# Designing a minibinder against ribonuclease VapC

VapC is a bacterial ribonuclease, typically the toxin of a toxin–antitoxin pair.

Target sequence: MVSEFAIIDTNVVVAGVLTGHADSPVARILDGMLAAAFRFVVSEALLAEYRAVLLRPRLRRRHGLSAPEVDALLTGLARHAIVLAPSGDATALAPDPGDQFLWDLLATRADLVLVTGDQRLQQDHGNAQRVLSPQTFAARLQPRPDPDA

Starting binder, 90 residues: DESPNETPAEKRRRKRRRIRRLLKNMIENQKRRIRRGKRLLREEAGKFSQEEQDAIRKYIVEGKDIIVFIKAVIKQSEAEDALEIALENQ

Predicted starting complex, target first:
């Protein structure tokens, strides 16, 4: 059982949409978000990034979803998410300036974890204990599988 | 992408079907939450301030609107796949 609040990086959500394998870690994470199986946090910027990336032409060709389908998915995510604004109190620089907003969001509460496929973020010295791979996080979601799963 | 006999169009339709299943599950989740909200207002209203009761009513209305929206999206998505398949079979 996951007791922390999770920030789900865009690359995990995108992978969850693109995967053909319902039992993969990223599919289980996306399914869990939509089912409210664990507590997760977004900011307005993170939700906007989910949408912008999913609607990039290269990715649209891969998943085939229309803009209304993407909006329906994101509406479902937002319905269950805890919305936080970054406090601006971040004390550590992200490995990549483009990820600074995730670091800022992670800094708002000590009980937050970041779930990302990006190994550079997973290996960062400042937050390594709070940054999980999708595989590691998915393993925490269902320690005992539902017989119907 | 472990179905090597699928065309790219068939792969996209398989992914869309999975997403439609997730959207259908979201509808059922919203129905359960709406039922819970209605029960709270009917049976436990005295435990909530007027402001809290209004928030529950708003949550119920929003949930119903979300269900209508998601149902429309699913219907259109299914129609698009059906048309695509029909055109491929000409």
């Amino acid at each position: 059982m996951v007791s922390e609040f999770a920030i789900i990086d865009t690359n995990v959500v995108v992978a969850g949409v693109l995967t053909g394998h319902a039992d993969s870690p990223v599919a289980r994470i996306l399914d869990g978000m939509l089912a409210a199986a664990f507590r997760f946090v977004v900011s307005e910027a993170l939700l906007a990034e989910y949408r912008a990336v999913l609607l990039r032409p290269r990715l649209r060709r891969r998943h085939g979803l229309s803009a209304p389908e993407v909006d329906a998915l994101l509406t479902g995510l937002a319905r269950h998410a805890i919305v936080l604004a970054p406090s601006g109190d971040a004390t550590a620089l992200a490995p990549d300036p483009g990820d600074q907003f995730l670091w800022d969001l992670l800094a708002t509460r000590a009980d937050l974890v970041l779930v990302t496929g990006d190994q550079r973020l997973q290996q960062d010295h400042g937050n390594a204990q709070r940054v999980l791979s999708p595989q590691t996080f998915a393993a925490r979601l269902q320690p005992r599988p539902d017989p119907d799963a | 992408d472990e179905s090597p006999n699928e065309t790219p169009a068939e792969k996209r339709r398989r992914k869309r079907r999975r997403i439609r299943r997730l959207l259908k599950n979201m509808i059922e989740n919203q129905k359960r939450r709406i039922r819970r909200g209605k029960r709270l207002l009917r049976e436990e209203a005295g435990k909530f301030s007027q402001e809290e009761q209004d928030a529950i009513r708003k949550y119920i209305v929003e949930g119903k609107d979300i269900i209508v929206f998601i149902k429309a999206v699913i219907k259109q998505s299914e129609a698009e796949d059906a048309l695509e398949i029909a055109l491929e079979n000409q």

The site is mostly helical. It includes the target's nonpolar L34, L65 and A72, its charged D31, E69 and R79, and a loop around G20. The binder faces it with two helices. All structures and binding outcomes here come from computation, not measurement.

## R16K

In the first helix, binder R16 touches target G64 and L65, hydrogen-bonds to the G64 backbone and forms a salt bridge with target E69. The change is predicted to be harmless. Lysine keeps only the salt bridge, suggesting that the other contacts are dispensable. The start remains the running best.

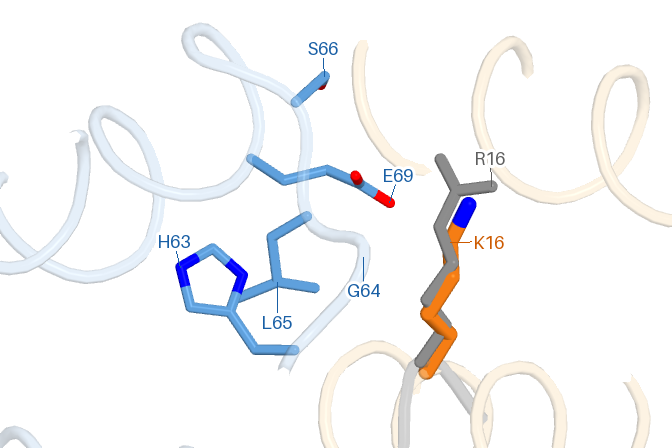
R16K near target G64, L65 and E69, with the old side chain gray, the new one orange and target residues blue. The close-ups each come from a single predicted structure, whose polar contacts are dashed; the text follows the consensus of the predictions, so the two can differ.

## R33N and F69V

Binder R33 grazes target A36 and H80, while F69, in the second helix, rests against target D71 and A72. Computed binding falls sharply. Neither replacement holds a steady contact. Valine may be too short, though the paired changes prevent assigning blame.

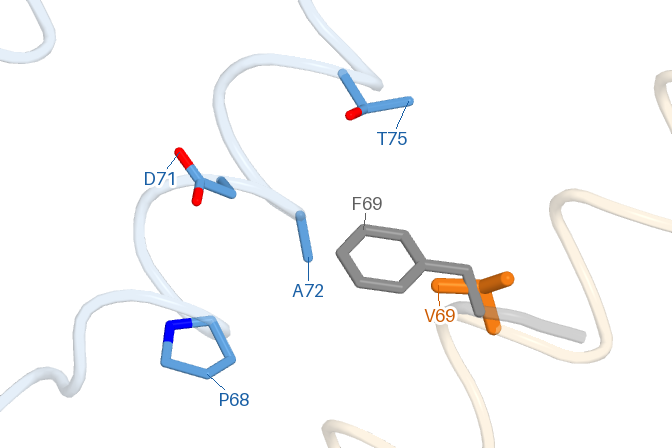
F69V beside target D71 and A72.

## I66S and F69M

Binder I66 lies against target T75 and R79, next to where binder F69 covers target D71 and A72. This variant is a much poorer predicted binder. Methionine reaches target A72 and T75, but serine hardly meets the target, and binder E62 loses its salt bridge to target R79. Reduced nonpolar packing is a plausible cause.

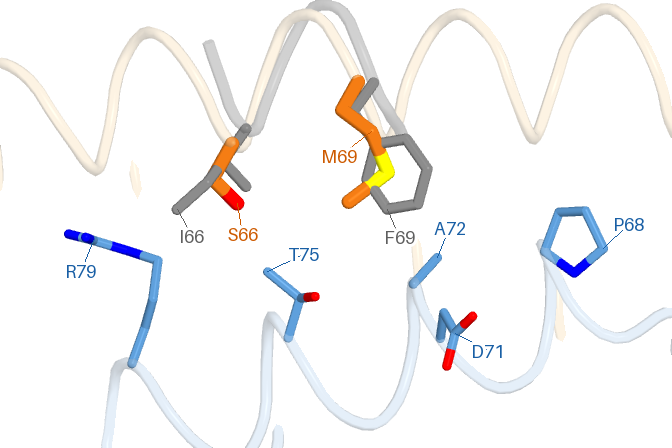
I66S and F69M facing target A72, T75 and R79.

## R14F

In the first helix, binder R14 hydrogen-bonds to the backbone of target G20. The change is predicted to improve binding and enters the running best. Phenylalanine lies against G20, probably because glycine leaves the backbone accessible to a flat ring.

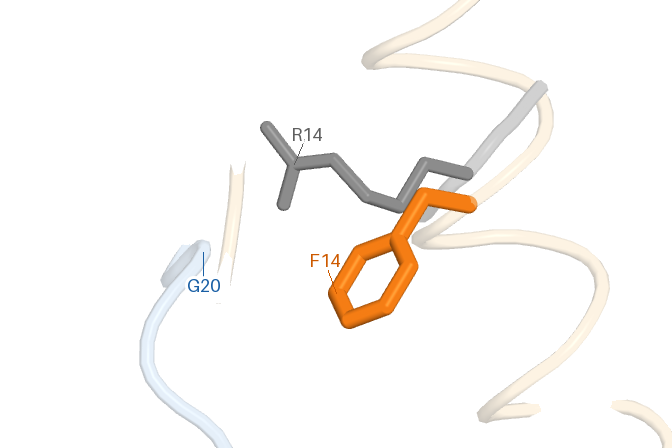
R14F at target G20.

## I19L and L23A

Binder I19 and L23, a helical turn apart, contact target L65 and A72 respectively. Together the changes are predicted to impair binding severely. No reliable bound arrangement emerges, so the new contacts are unknown. Altered branching and a shorter side chain may spoil the nonpolar fit.

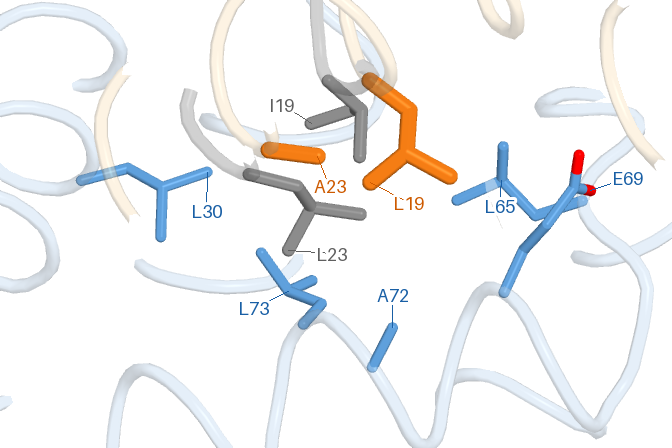
I19L and L23A near target L65, A72 and L73.

## Y59E

In the second helix, binder Y59 leans on target R79 and hydrogen-bonds to it through the backbone. Computed binding holds level, and the running best keeps tyrosine. Glutamate forms a salt bridge with R79, perhaps compensating for the lost contacts.

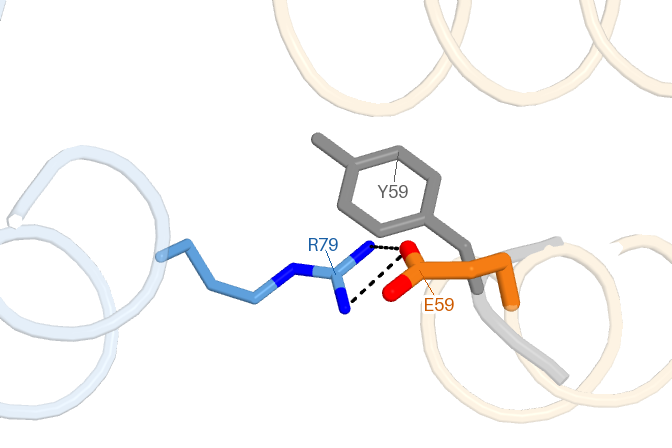
Y59E beside target R79.

## R18Y and E80K

Binder R18 hydrogen-bonds to the target's G16 backbone and pairs with its D31, while binder E80 sits near the like-charged target E69. The pair is predicted to weaken binding greatly. Tyrosine only brushes target A27, and lysine target G64. Losing arginine's polar bonds may be responsible, but this variant cannot separate the changes.

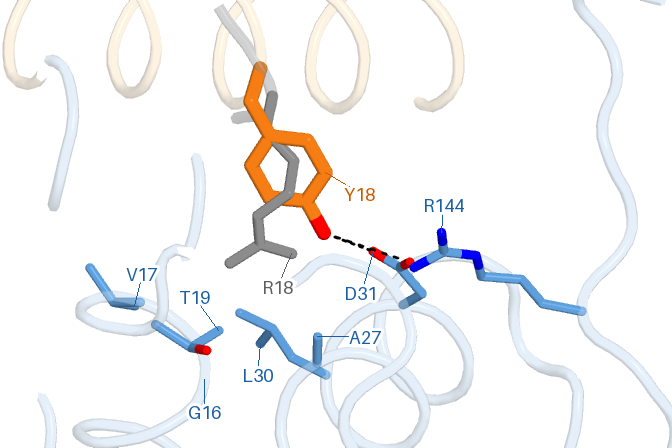
R18Y among target G16, A27 and D31.

## I66R

Binder I66 presses against target T75 and R79. Computed binding drops steeply, and the binder cannot be placed with confidence. A long, positive side chain probably suits neither the packing here nor the neighboring R79.

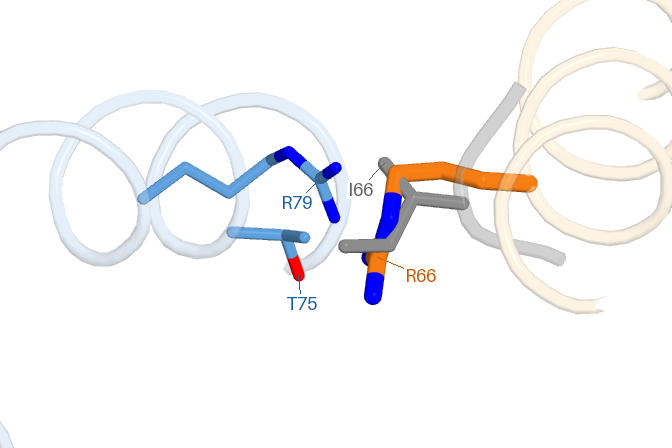
I66R beside target T75 and R79.

## N29R and R33S

Binder N29 skims target A35 and H80, and binder R33 skims target A36, R79 and H80. Predicted binding is essentially unchanged, so neither change is kept. Arginine touches target A35 and hydrogen-bonds to its backbone, while serine makes no lasting contact. Contacts lost by binder K15 and Q30 may offset the gain.

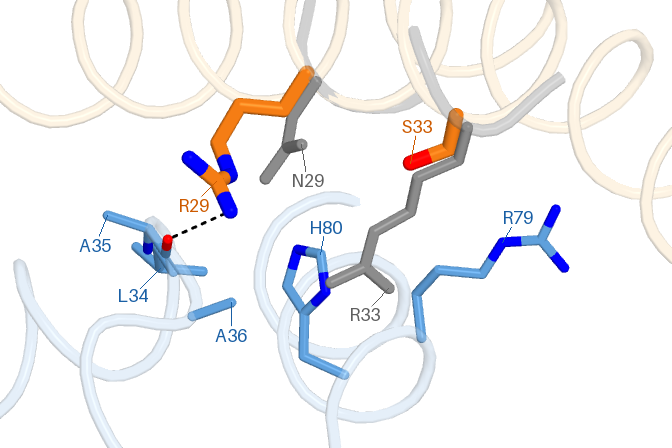
N29R and R33S near target A35, A36 and H80.

## I66E

This change puts an acid where binder I66 meets target T75 and R79. It is predicted to be very harmful, and no dependable complex results. With both charges faring badly, the position appears to need nonpolar packing, which also fits the serine-containing variant.

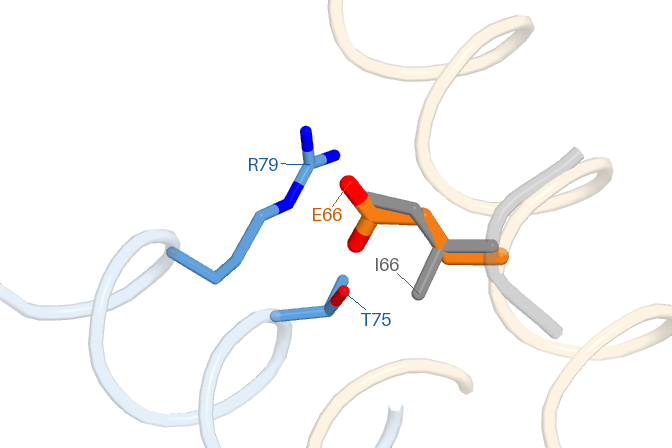
I66E beside target T75 and R79.

## S77E

In the second helix, binder S77 touches and hydrogen-bonds to target E69. The variant is a poorer predicted binder. Glutamate hydrogen-bonds to target S66 instead, but brings negative charge against E69, a repulsion that likely outweighs the new bond.

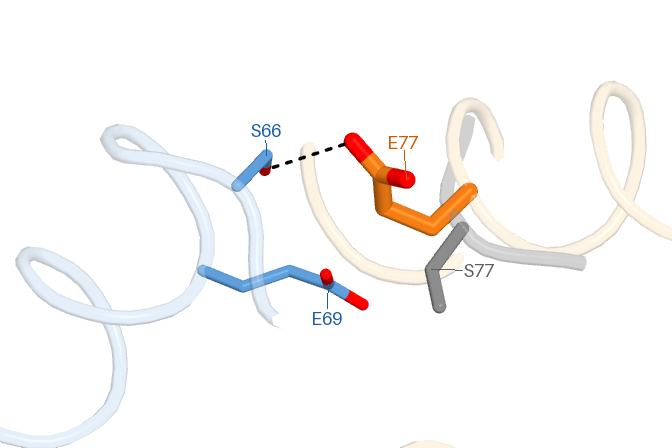
S77E near target S66 and E69.

## L40A and E80N

Binder L40 has no stable target contact, and binder E80 lies close to the acidic target E69. Computed binding goes up, and both changes join the running best. Neither new residue steadily touches the target, although binder D1 and E2 gain hydrogen bonds to its loop backbone. Relief of repulsion is plausible, but L40A may also contribute.

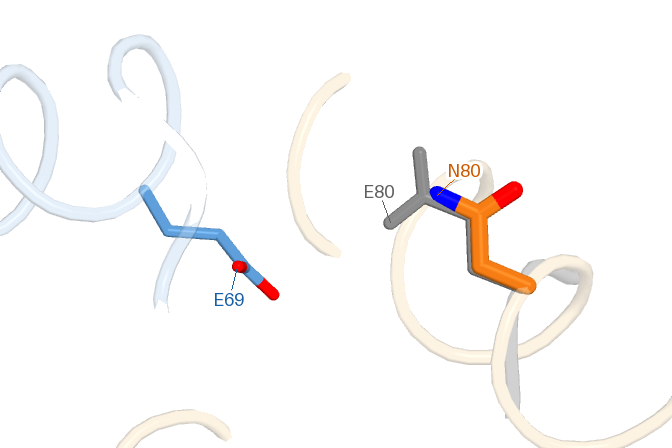
E80N near target E69.

## Q30H

In the first helix, binder Q30 lies along target R79 and hydrogen-bonds to it. Histidine is predicted to weaken binding substantially. It touches target R79 and H80 without making the hydrogen bond, suggesting that glutamine's polar geometry matters. Binder R12 also loses contacts with target R61 and R62.

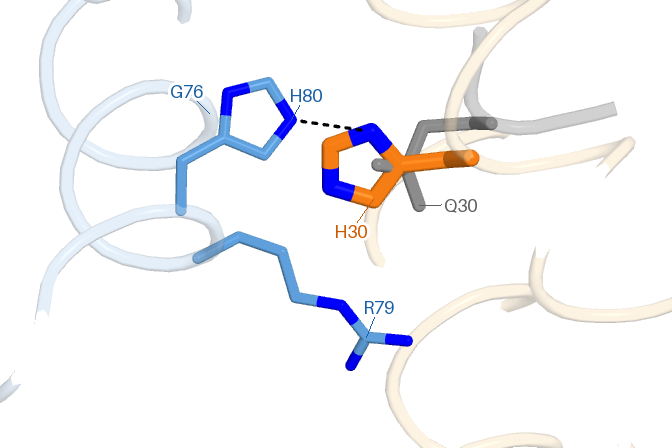
Q30H facing target R79 and H80.

## R18Y

In the running best, binder R18 hydrogen-bonds to the backbones of target G16 and A27, rests on A27 and forms a salt bridge with target D31. Computed binding goes far down. Tyrosine makes only glancing contact with these residues, probably because it cannot replace arginine's charge and hydrogen-bond donors. This change alone could account for its earlier result with E80K.

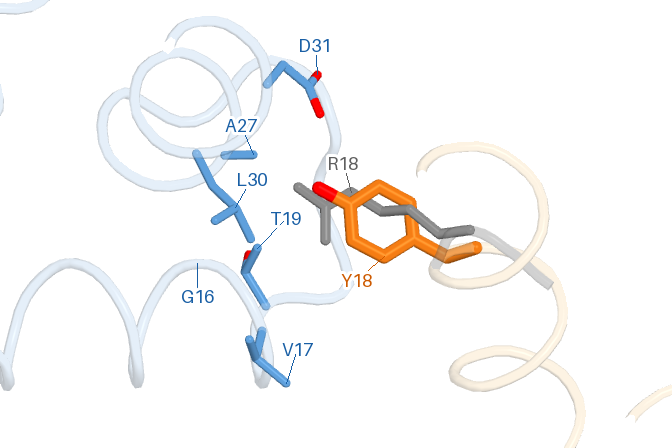
R18Y beside target G16, A27 and D31.

## M26F

In the first helix, binder M26 sits against target G76. Phenylalanine is predicted to strengthen binding and is carried forward. Its ring keeps that contact and reaches target R79 and H80, while binder I70 now meets target A72. The broader side chain likely fills the space over glycine more fully.

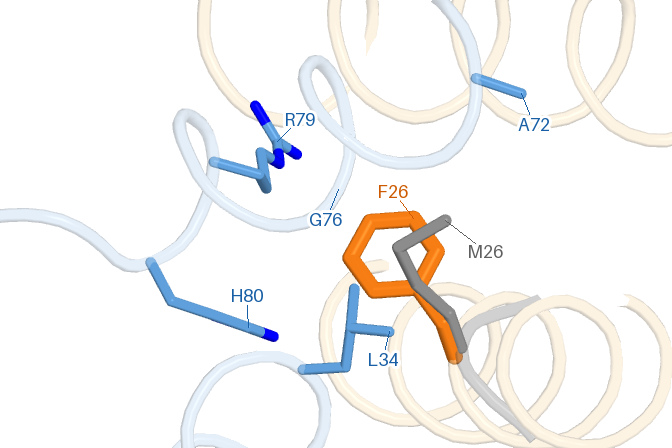
M26F near target G76, R79 and H80.

## E2F and L23F

In the binder's opening loop, E2 touches target G20 and shares a backbone hydrogen bond with it. Binder L23 contacts target A72. The pair is predicted to be neutral, and the running best stands. F2 still touches G20 but loses the bond, while F23 spans target A72 and L73. Gains and losses may cancel.

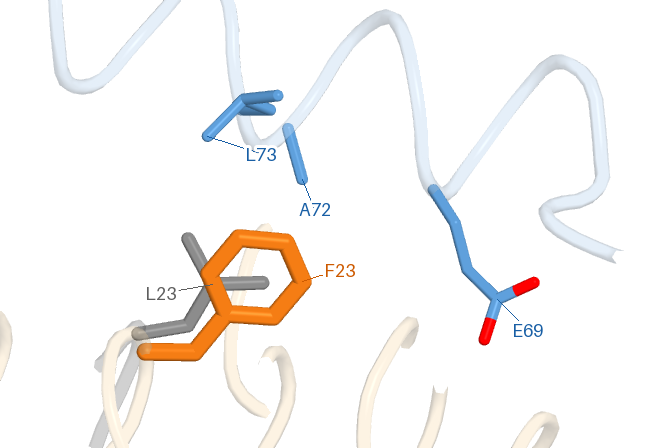
L23F beside target A72 and L73.

## D1T

Binder D1 touches target H21 and hydrogen-bonds to the backbone of target A22. Computed binding stays about the same, and aspartate is retained. Threonine only grazes that loop, suggesting that these terminal contacts contribute little.

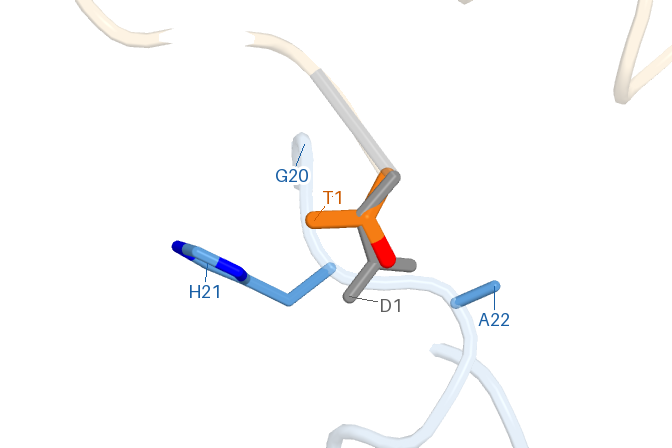
D1T near target G20, H21 and A22.

## R14F, M26F, L40A and E80N together

The best design overall carries these four changes and is a far better predicted binder than the start.

Final sequence: DESPNETPAEKRRFKRRRIRRLLKNFIENQKRRIRRGKRALREEAGKFSQEEQDAIRKYIVEGKDIIVFIKAVIKQSEANDALEIALENQ

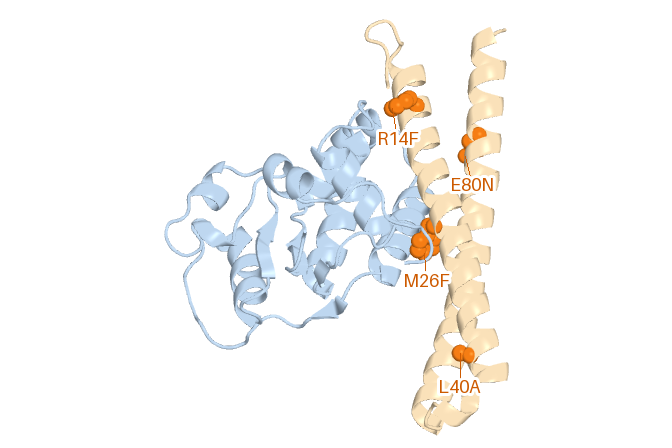
The final complex, with the target pale blue, the binder pale orange and side chains that differ from the start as orange spheres.

## What this target wants

On the binder's first helix, the predictions favor aromatic rings at 14 and 26, over target G20 and G76. They also favor arginine at 18 for target D31 and nearby backbone, and glutamine at 30 for target R79. Binder I19 and L23 supply nonpolar contacts with target L65 and A72, although the evidence for them comes from paired changes.

On the second helix, the predictions favor isoleucine at 66 against target T75 and R79, probably a large nonpolar residue at 69 over target A72, and neutral polar residues at 77 and, less certainly, 80 near target E69.

Binder positions 1, 16 and 59 tolerate the replacements tried. The changes to avoid are a charge at 66, an acid at 77, tyrosine at 18, histidine at 30 and, tentatively, smaller side chains at 23 and 69.